The binder covered a stretch of β-strands and adjoining loops on a DUF1652 domain-containing protein from Pseudomonas. This surface offered a small hydrophobic patch of valine, leucine and cysteine, along with a histidine and several acidic and polar side chains. Every structure and binding effect described here was predicted by computation rather than measured.

Target sequence: MDMLIKQLKTVTAGRYHIVTETSPEGLQVDCLDLQCNLVATRRLTAAQLQNKILMTAVYADLKGTLGY

Starting nanobody (VHH) sequence: ELQLVESGGGLVQAGGSLTVSCAASGDVSKIVLMGWSRQAPGKERELVAVILSDGSPDYADTVKGRFTISRDNAKNTLYLQMNSLKPEDTAMYYCAARYYRYGRLTRHWGQGTQVTVSG

Predicted starting complex, target first:
Amino acid sequence: MDMLIKQLKTVTAGRYHIVTETSPEGLQVDCLDLQCNLVATRRLTAAQLQNKILMTAVYADLKGTLGY
Amino acid sequence: ELQLVESGGGLVQAGGSLTVSCAASGDVSKIVLMGWSRQAPGKERELVAVILSDGSPDYADTVKGRFTISRDNAKNTLYLQMNSLKPEDTAMYYCAARYYRYGRLTRHWGQGTQVTVSG
């Protein structure tokens, strides 16, 4: 998951800020525009983070939501 | 509760320099970015600069090359070094943080510090 978040940060650099919260319950990913307004949120459980097919789909969904 | 206290504003002549500071206290461990915004009289608040927790900065085009944002993590203090100041930079400068509180990404503003550039 850290690699997909790093890739998302790289792809969206200059247009969005990607911030995250990690906890024992899972991961929250928040995408902010350059005015620091929240434009997208995804929450993933610890079990979901183990599913590579799901993680690839979440990454693609986030990229598409942000216009990539 | 997160608290943000700005300081360092004042009167400076055009072409001069000034540093404003923002001391953060309380639940600072959950901050994911901090930044400076400014509001001149009769204008909308505009973002000036942000710095993420990894130290990556970003700037508004109007201040690139003149302003530098930085953060001292040991002191939980955000700085904005302003060089080559212009009368157009006159504004109330607000510190802001985005932080996680109870699983929600929340925003907190300071009360602001006035910067006045005479010229």

Residues are numbered sequentially along each chain, not by an antibody scheme. In the starting binder's CDR1, K30 formed a salt bridge with target E21, while V32 and L33 rested against target V19 and C36, respectively. Framework residue L47 met target Q35, and L52 and D58 of CDR2 both leaned on target H17. In CDR3, Y100 lay across target T20, E21, Q28 and D30, and L105 covered target D30 and L32. The binder's Y100, G103 and R107 also supplied hydrogen bonds.

Each design was made from, and compared with, the best one so far, called the incumbent.

## Design 1: R98I

The replacement R98I in CDR3 came out ahead in the prediction and was carried forward. The arginine had only grazed target L32, C36 and L38, whereas isoleucine settled against C36. Binder Y100 also gained a hydrogen bond to the backbone of target V19. A compact hydrocarbon probably suited this nonpolar patch better than a long, charged side chain that is costly to remove from water.

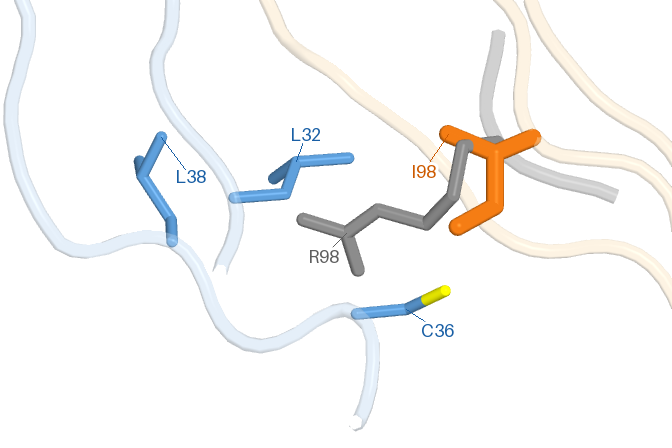
R98I beside target L32, C36 and L38, with the old side chain in gray, the new one in orange and target residues in blue. Throughout, dashed lines are the polar contacts of just the one model drawn; the text counts only contacts that most of the models share.

## Design 2: D58I

With D58I in CDR2, the binder fell far behind in the prediction, and the incumbent stayed. Aspartate had rested against target H17, but the variant could not be placed reliably on the target. Losing all polarity beside the histidine may have been unfavorable, though there were no dependable new contacts to support that reading.

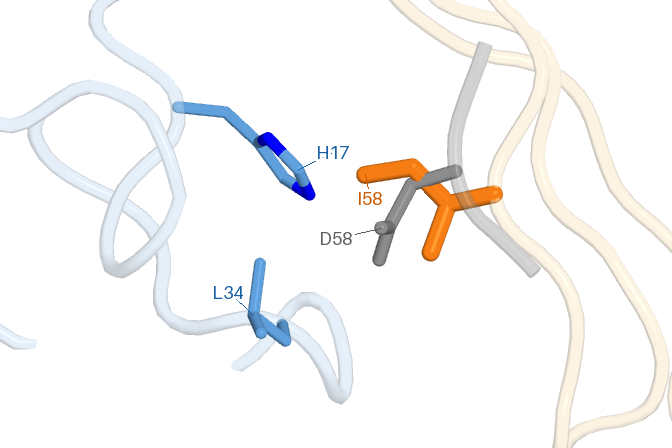
D58I with target H17 and L34.

## Design 3: D58Y

D58Y finished about level with the incumbent in the prediction and was not kept. Tyrosine preserved the contact with target H17 and also reached target L34. The position evidently had room for a large ring and did not require a negative charge, but touching more of the target brought no clear benefit.

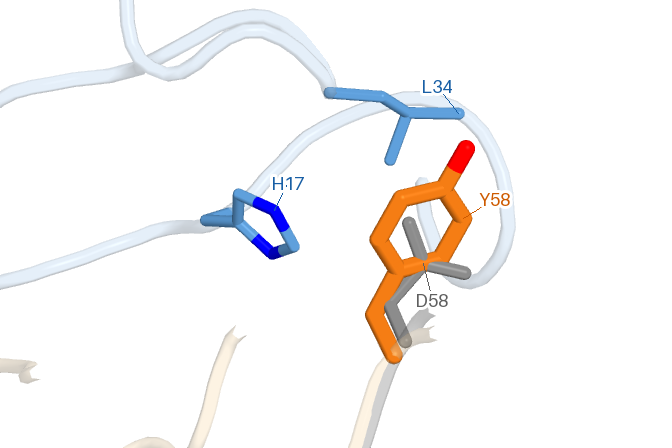
D58Y near target H17 and L34.

## Design 4: D58E

The D58E variant was predicted to bind more weakly, so aspartate remained. Glutamate lay against target H17 as aspartate had, and binder L33 now touched that histidine too. These contacts did not explain the setback. One possibility is that the extra methylene placed the same charge less favorably.

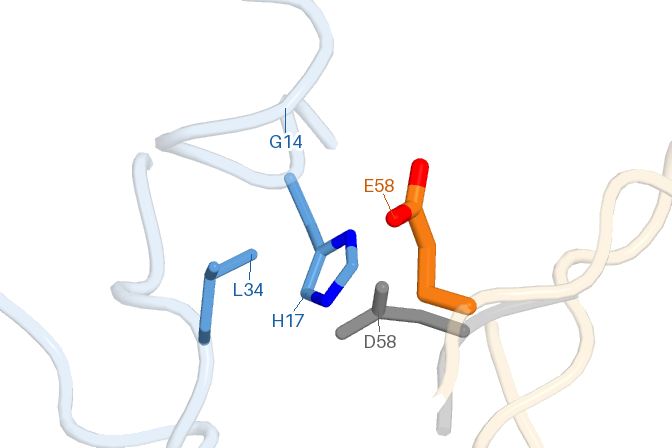
D58E alongside target G14, H17 and L34.

## Design 5: P57T

P57T in CDR2 was predicted to bind more tightly and became the incumbent. Neither proline nor threonine made lasting contact with the target, but nearby binder D54 gained a salt bridge to K9 on a target helix. Proline restricts the backbone, so replacing it may have let the loop bring the two charges together. A residue can matter in this way without touching the target.

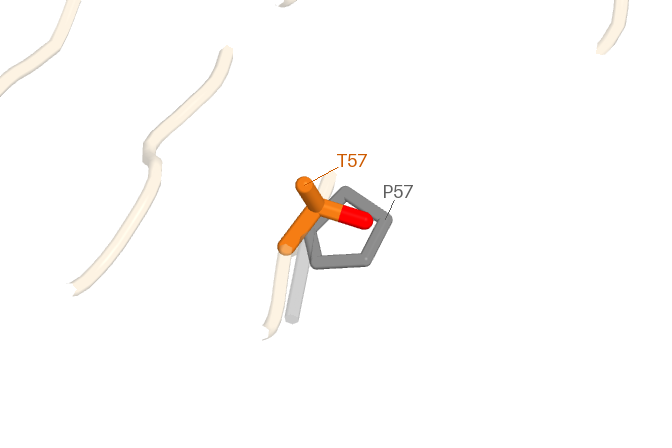
P57T, with no target residue close enough to be drawn.

## Design 6: L33R

The CDR1 replacement L33R came out far behind in the prediction and was dropped. In the incumbent, leucine touched target H17 and C36, while the arginine variant gave no trustworthy bound arrangement. A long, charged side chain was probably hard to accommodate against this largely nonpolar spot.

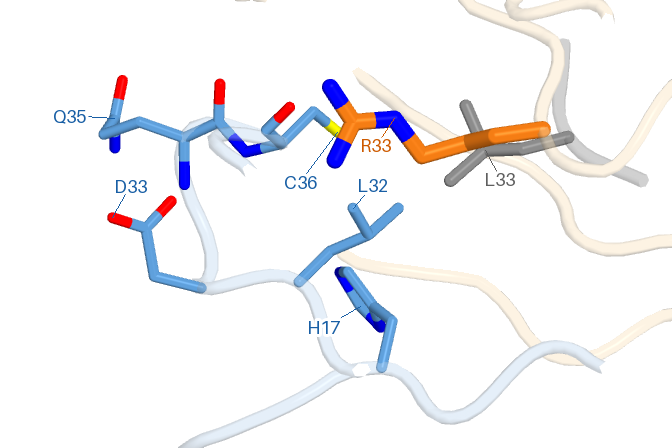
L33R laid onto the earlier design's pose, with target H17, L32, D33, Q35 and C36.

## Design 7: L33V

L33V moved ahead in the prediction and joined R98I and P57T in the incumbent. Where leucine had pressed against target H17 and C36, the shorter valine only brushed target V19, L32 and C36. Lighter contact did not by itself account for a gain. Valine branches at its β-carbon, close to the backbone, and that shape may have fitted more easily while keeping the position hydrophobic.

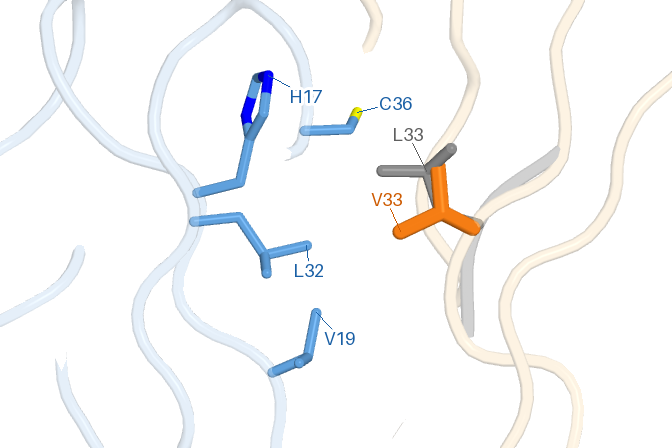
L33V among target H17, V19, L32 and C36.

## Design 8: V32L/Y100W

Together, V32L/Y100W put the binder far behind in the prediction, and neither replacement was retained. V32 in CDR1 had sat against target V19. Y100 in CDR3 had spanned target T20, E21, Q28 and D30, with a hydrogen bond to D30. The variant had no reliable placement. Both side chains grew, and tryptophan lacks the tyrosine hydroxyl, so crowding or a lost hydrogen bond was plausible. The effect could not be assigned to either replacement alone.

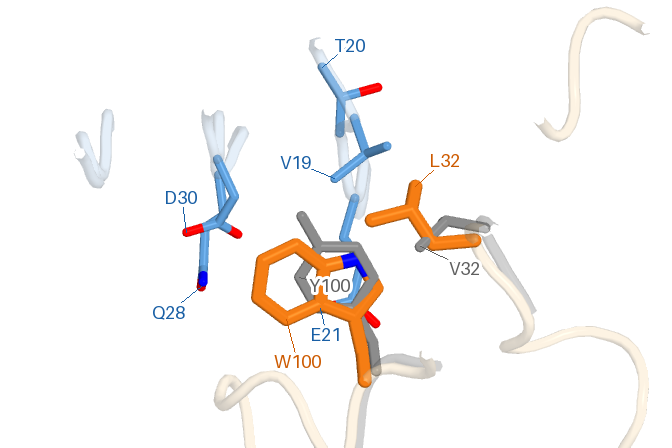
V32L/Y100W laid onto the earlier design's pose, with target V19, T20, E21, Q28 and D30.

## Design 9: D54N

D54N in CDR2 was predicted to bind much more weakly, leaving the incumbent in place. Aspartate had paired with target K9, whereas asparagine held no persistent contact. Binder D58 also lost its contact with target H17, and binder G103 lost a backbone hydrogen bond that the incumbent made to target R43. Because asparagine is nearly the same size but neutral, the result pointed to the charge, which may have steadied the wider interface.

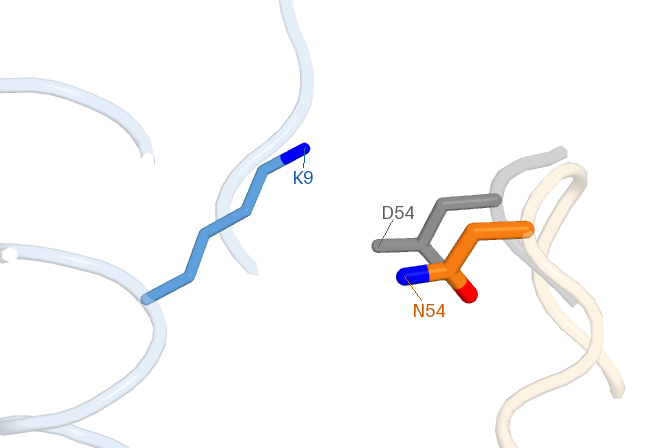
D54N with target K9.

## Design 10: V33I/Y99R

The prediction placed V33I/Y99R ahead, and both replacements were carried forward. In CDR1, isoleucine turned valine's glancing contacts with target V19 and C36 into close packing. At position 99 in CDR3, neither tyrosine nor arginine engaged the target steadily. Elsewhere, binder Y100 gained contact with target V19, and binder L105 regained it with target L32.

Isoleucine keeps valine's β-branch and adds a carbon, so it may have filled the hydrophobic patch better. Neither replacement was tried alone, however, and an indirect contribution from R99 remained possible.

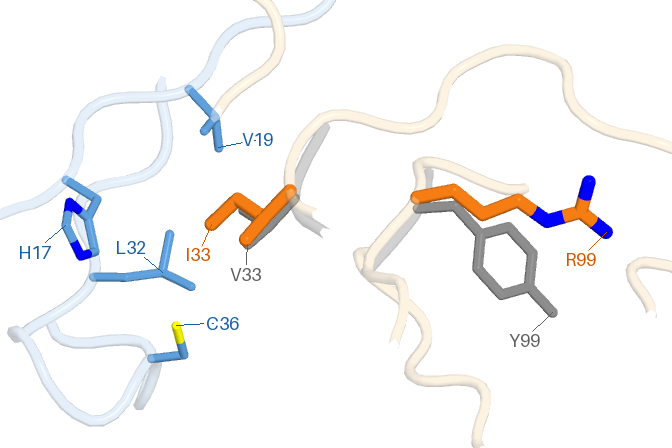
V33I/Y99R with target H17, V19, L32 and C36.

## Design 11: I33N

I33N trailed the incumbent by a wide margin in the prediction and was discarded. Isoleucine had nestled against target V19 and C36, but with asparagine no dependable complex emerged. Burying an amide without hydrogen-bond partners is costly. Taken with the arginine result, this suggested that position 33 needed a nonpolar side chain, and that similar size was not enough.

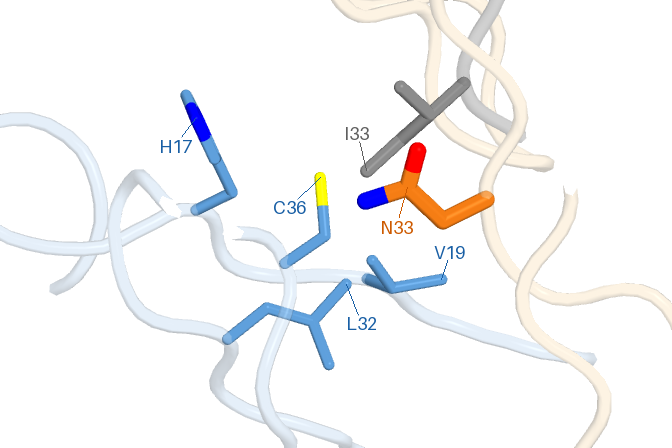
I33N among target H17, V19, L32 and C36.

## Design 12: L52Y

With L52Y in CDR2, predicted binding was much weaker, and leucine stayed. Tyrosine kept leucine's contact with target H17 and even added a hydrogen bond to it, so the contacts left the loss unexplained. The larger, rigid ring may have fitted awkwardly, or the new bond may not have repaid the cost of taking its hydroxyl out of water.

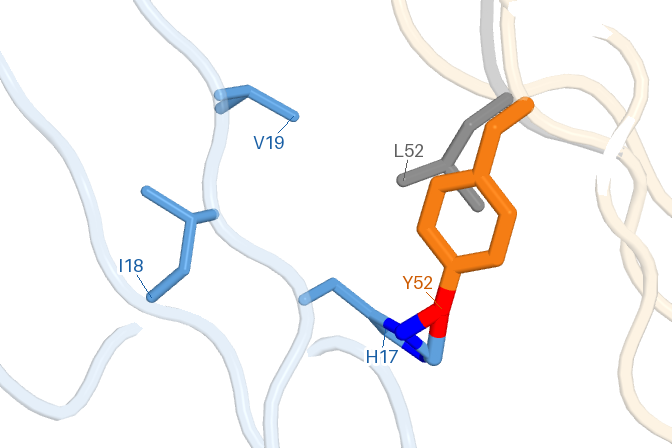
L52Y beside target H17, I18 and V19.

## Design 13: L105F

The CDR3 replacement L105F landed far behind in the prediction and was not adopted. Leucine had fitted against target V19, D30 and L32, while the phenylalanine variant's position on the target was uncertain. Both residues are hydrophobic, so the likelier difficulty was the size and flat shape of the ring.

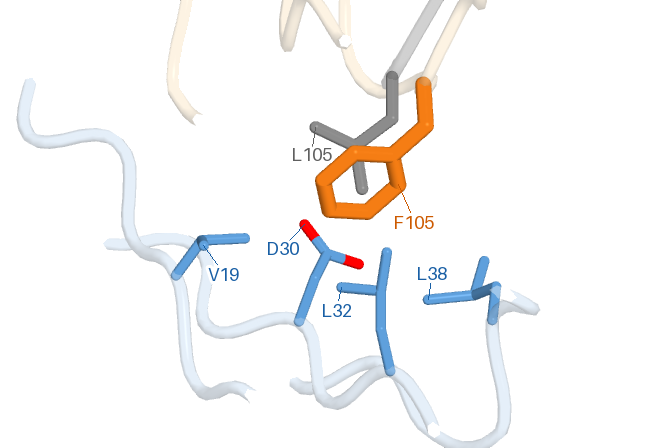
L105F laid onto the earlier design's pose, with target V19, D30, L32 and L38.

## Design 14: L105R

L105R was predicted to bind far more weakly, and the incumbent stood. Leucine's contacts with target V19, D30 and L32 gave way to a model too uncertain to interpret. Arginine could in principle pair with D30, but it would also bring length and charge next to V19 and L32. Both replacements at this position were consistent with a need for a moderately sized aliphatic group.

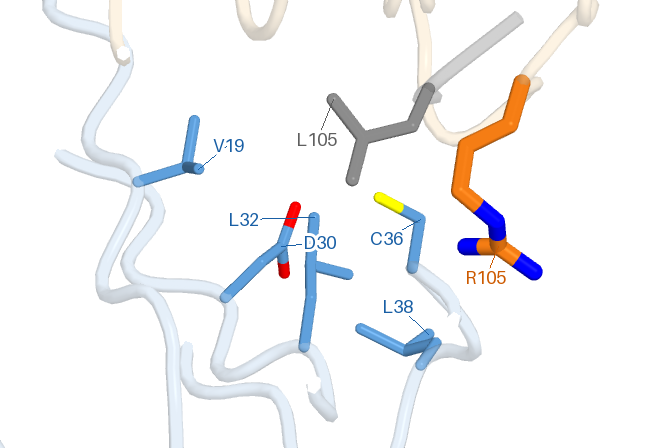
L105R near target V19, D30, L32, C36 and L38.

## Design 15: R107G

R107G in CDR3 came out far behind in the prediction, so arginine was kept. In the incumbent it formed a hydrogen bond to the backbone of target C36, and without it the binder found no convincing placement. Glycine removes the side chain and also loosens the backbone, and either effect might have unsettled this end of the loop.

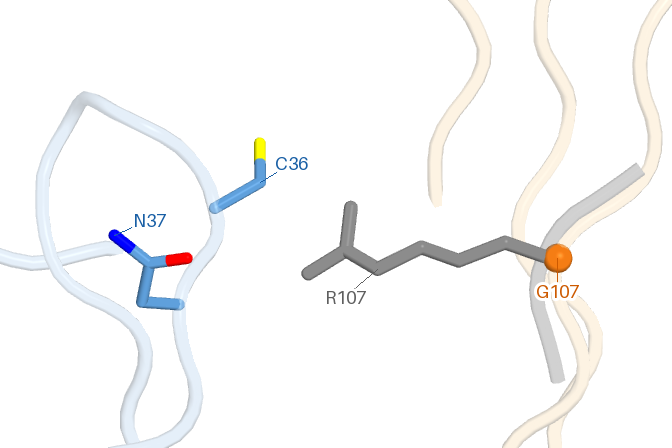
R107G laid onto the earlier design's pose, with target C36 and N37.

## Design 16: D58T

D58T left predicted binding essentially unchanged, and the incumbent kept its aspartate. Threonine touched target H17 just as aspartate had. Since threonine and isoleucine are both β-branched, branching alone was unlikely to explain the result for D58I. The tolerated residues here all carried a polar group, although glutamate showed that polarity was not sufficient.

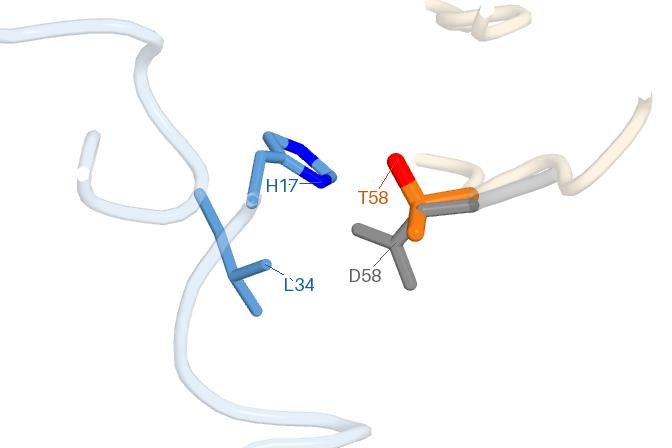
D58T beside target H17 and L34.

## The final design

The best of the series was design 10, which carried L33I/P57T/R98I/Y99R relative to the start. It came out far ahead of the starting binder in the prediction, and its interface was modelled with confidence.

Final sequence: ELQLVESGGGLVQAGGSLTVSCAASGDVSKIVIMGWSRQAPGKERELVAVILSDGSTDYADTVKGRFTISRDNAKNTLYLQMNSLKPEDTAMYYCAAIRYRYGRLTRHWGQGTQVTVSG

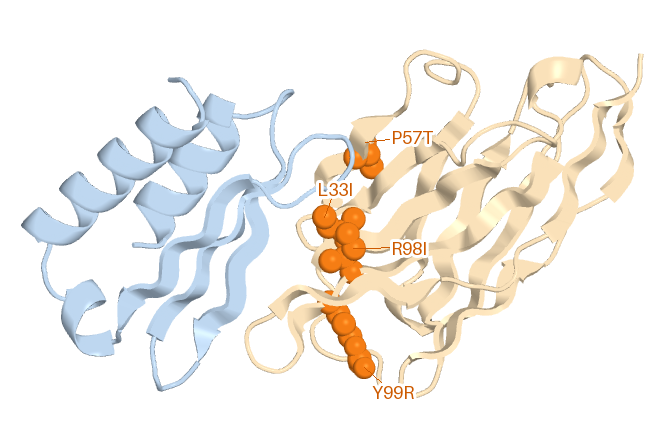
The whole final complex, with the target in pale blue, the binder in pale orange and the side chains that differ from the start as orange spheres.

## What the predictions favored

Over the patch formed by target V19, L32 and C36, the predictions favored aliphatic side chains of modest size, supplied by binder V32, I33, I98 and L105. Position 33 did better with valine than leucine, and best with isoleucine in a design that also carried R99.

Around that patch, they favored a negative charge at binder position 54 facing target K9, threonine over proline at 57, leucine at 52 against target H17, and arginine over glycine at 107 near the backbone of target C36. Binder Y100 lay across the strands, with hydrogen bonds to target D30 and the V19 backbone. Binder K30, L47 and G103 completed the interface at target E21, Q35, and Q28 with R43, respectively, but were never varied. Position 58 accepted aspartate, threonine or tyrosine about equally.

The predictions argued against arginine at binder positions 33, 98 or 105, asparagine at 33 or 54, and isoleucine or glutamate at 58. They also disfavored tyrosine at 52, phenylalanine at 105, and enlarging 32 and 100 together. Overall, they preferred compact nonpolar side chains on the hydrophobic patch, with matched charges and hydrogen bonds around it.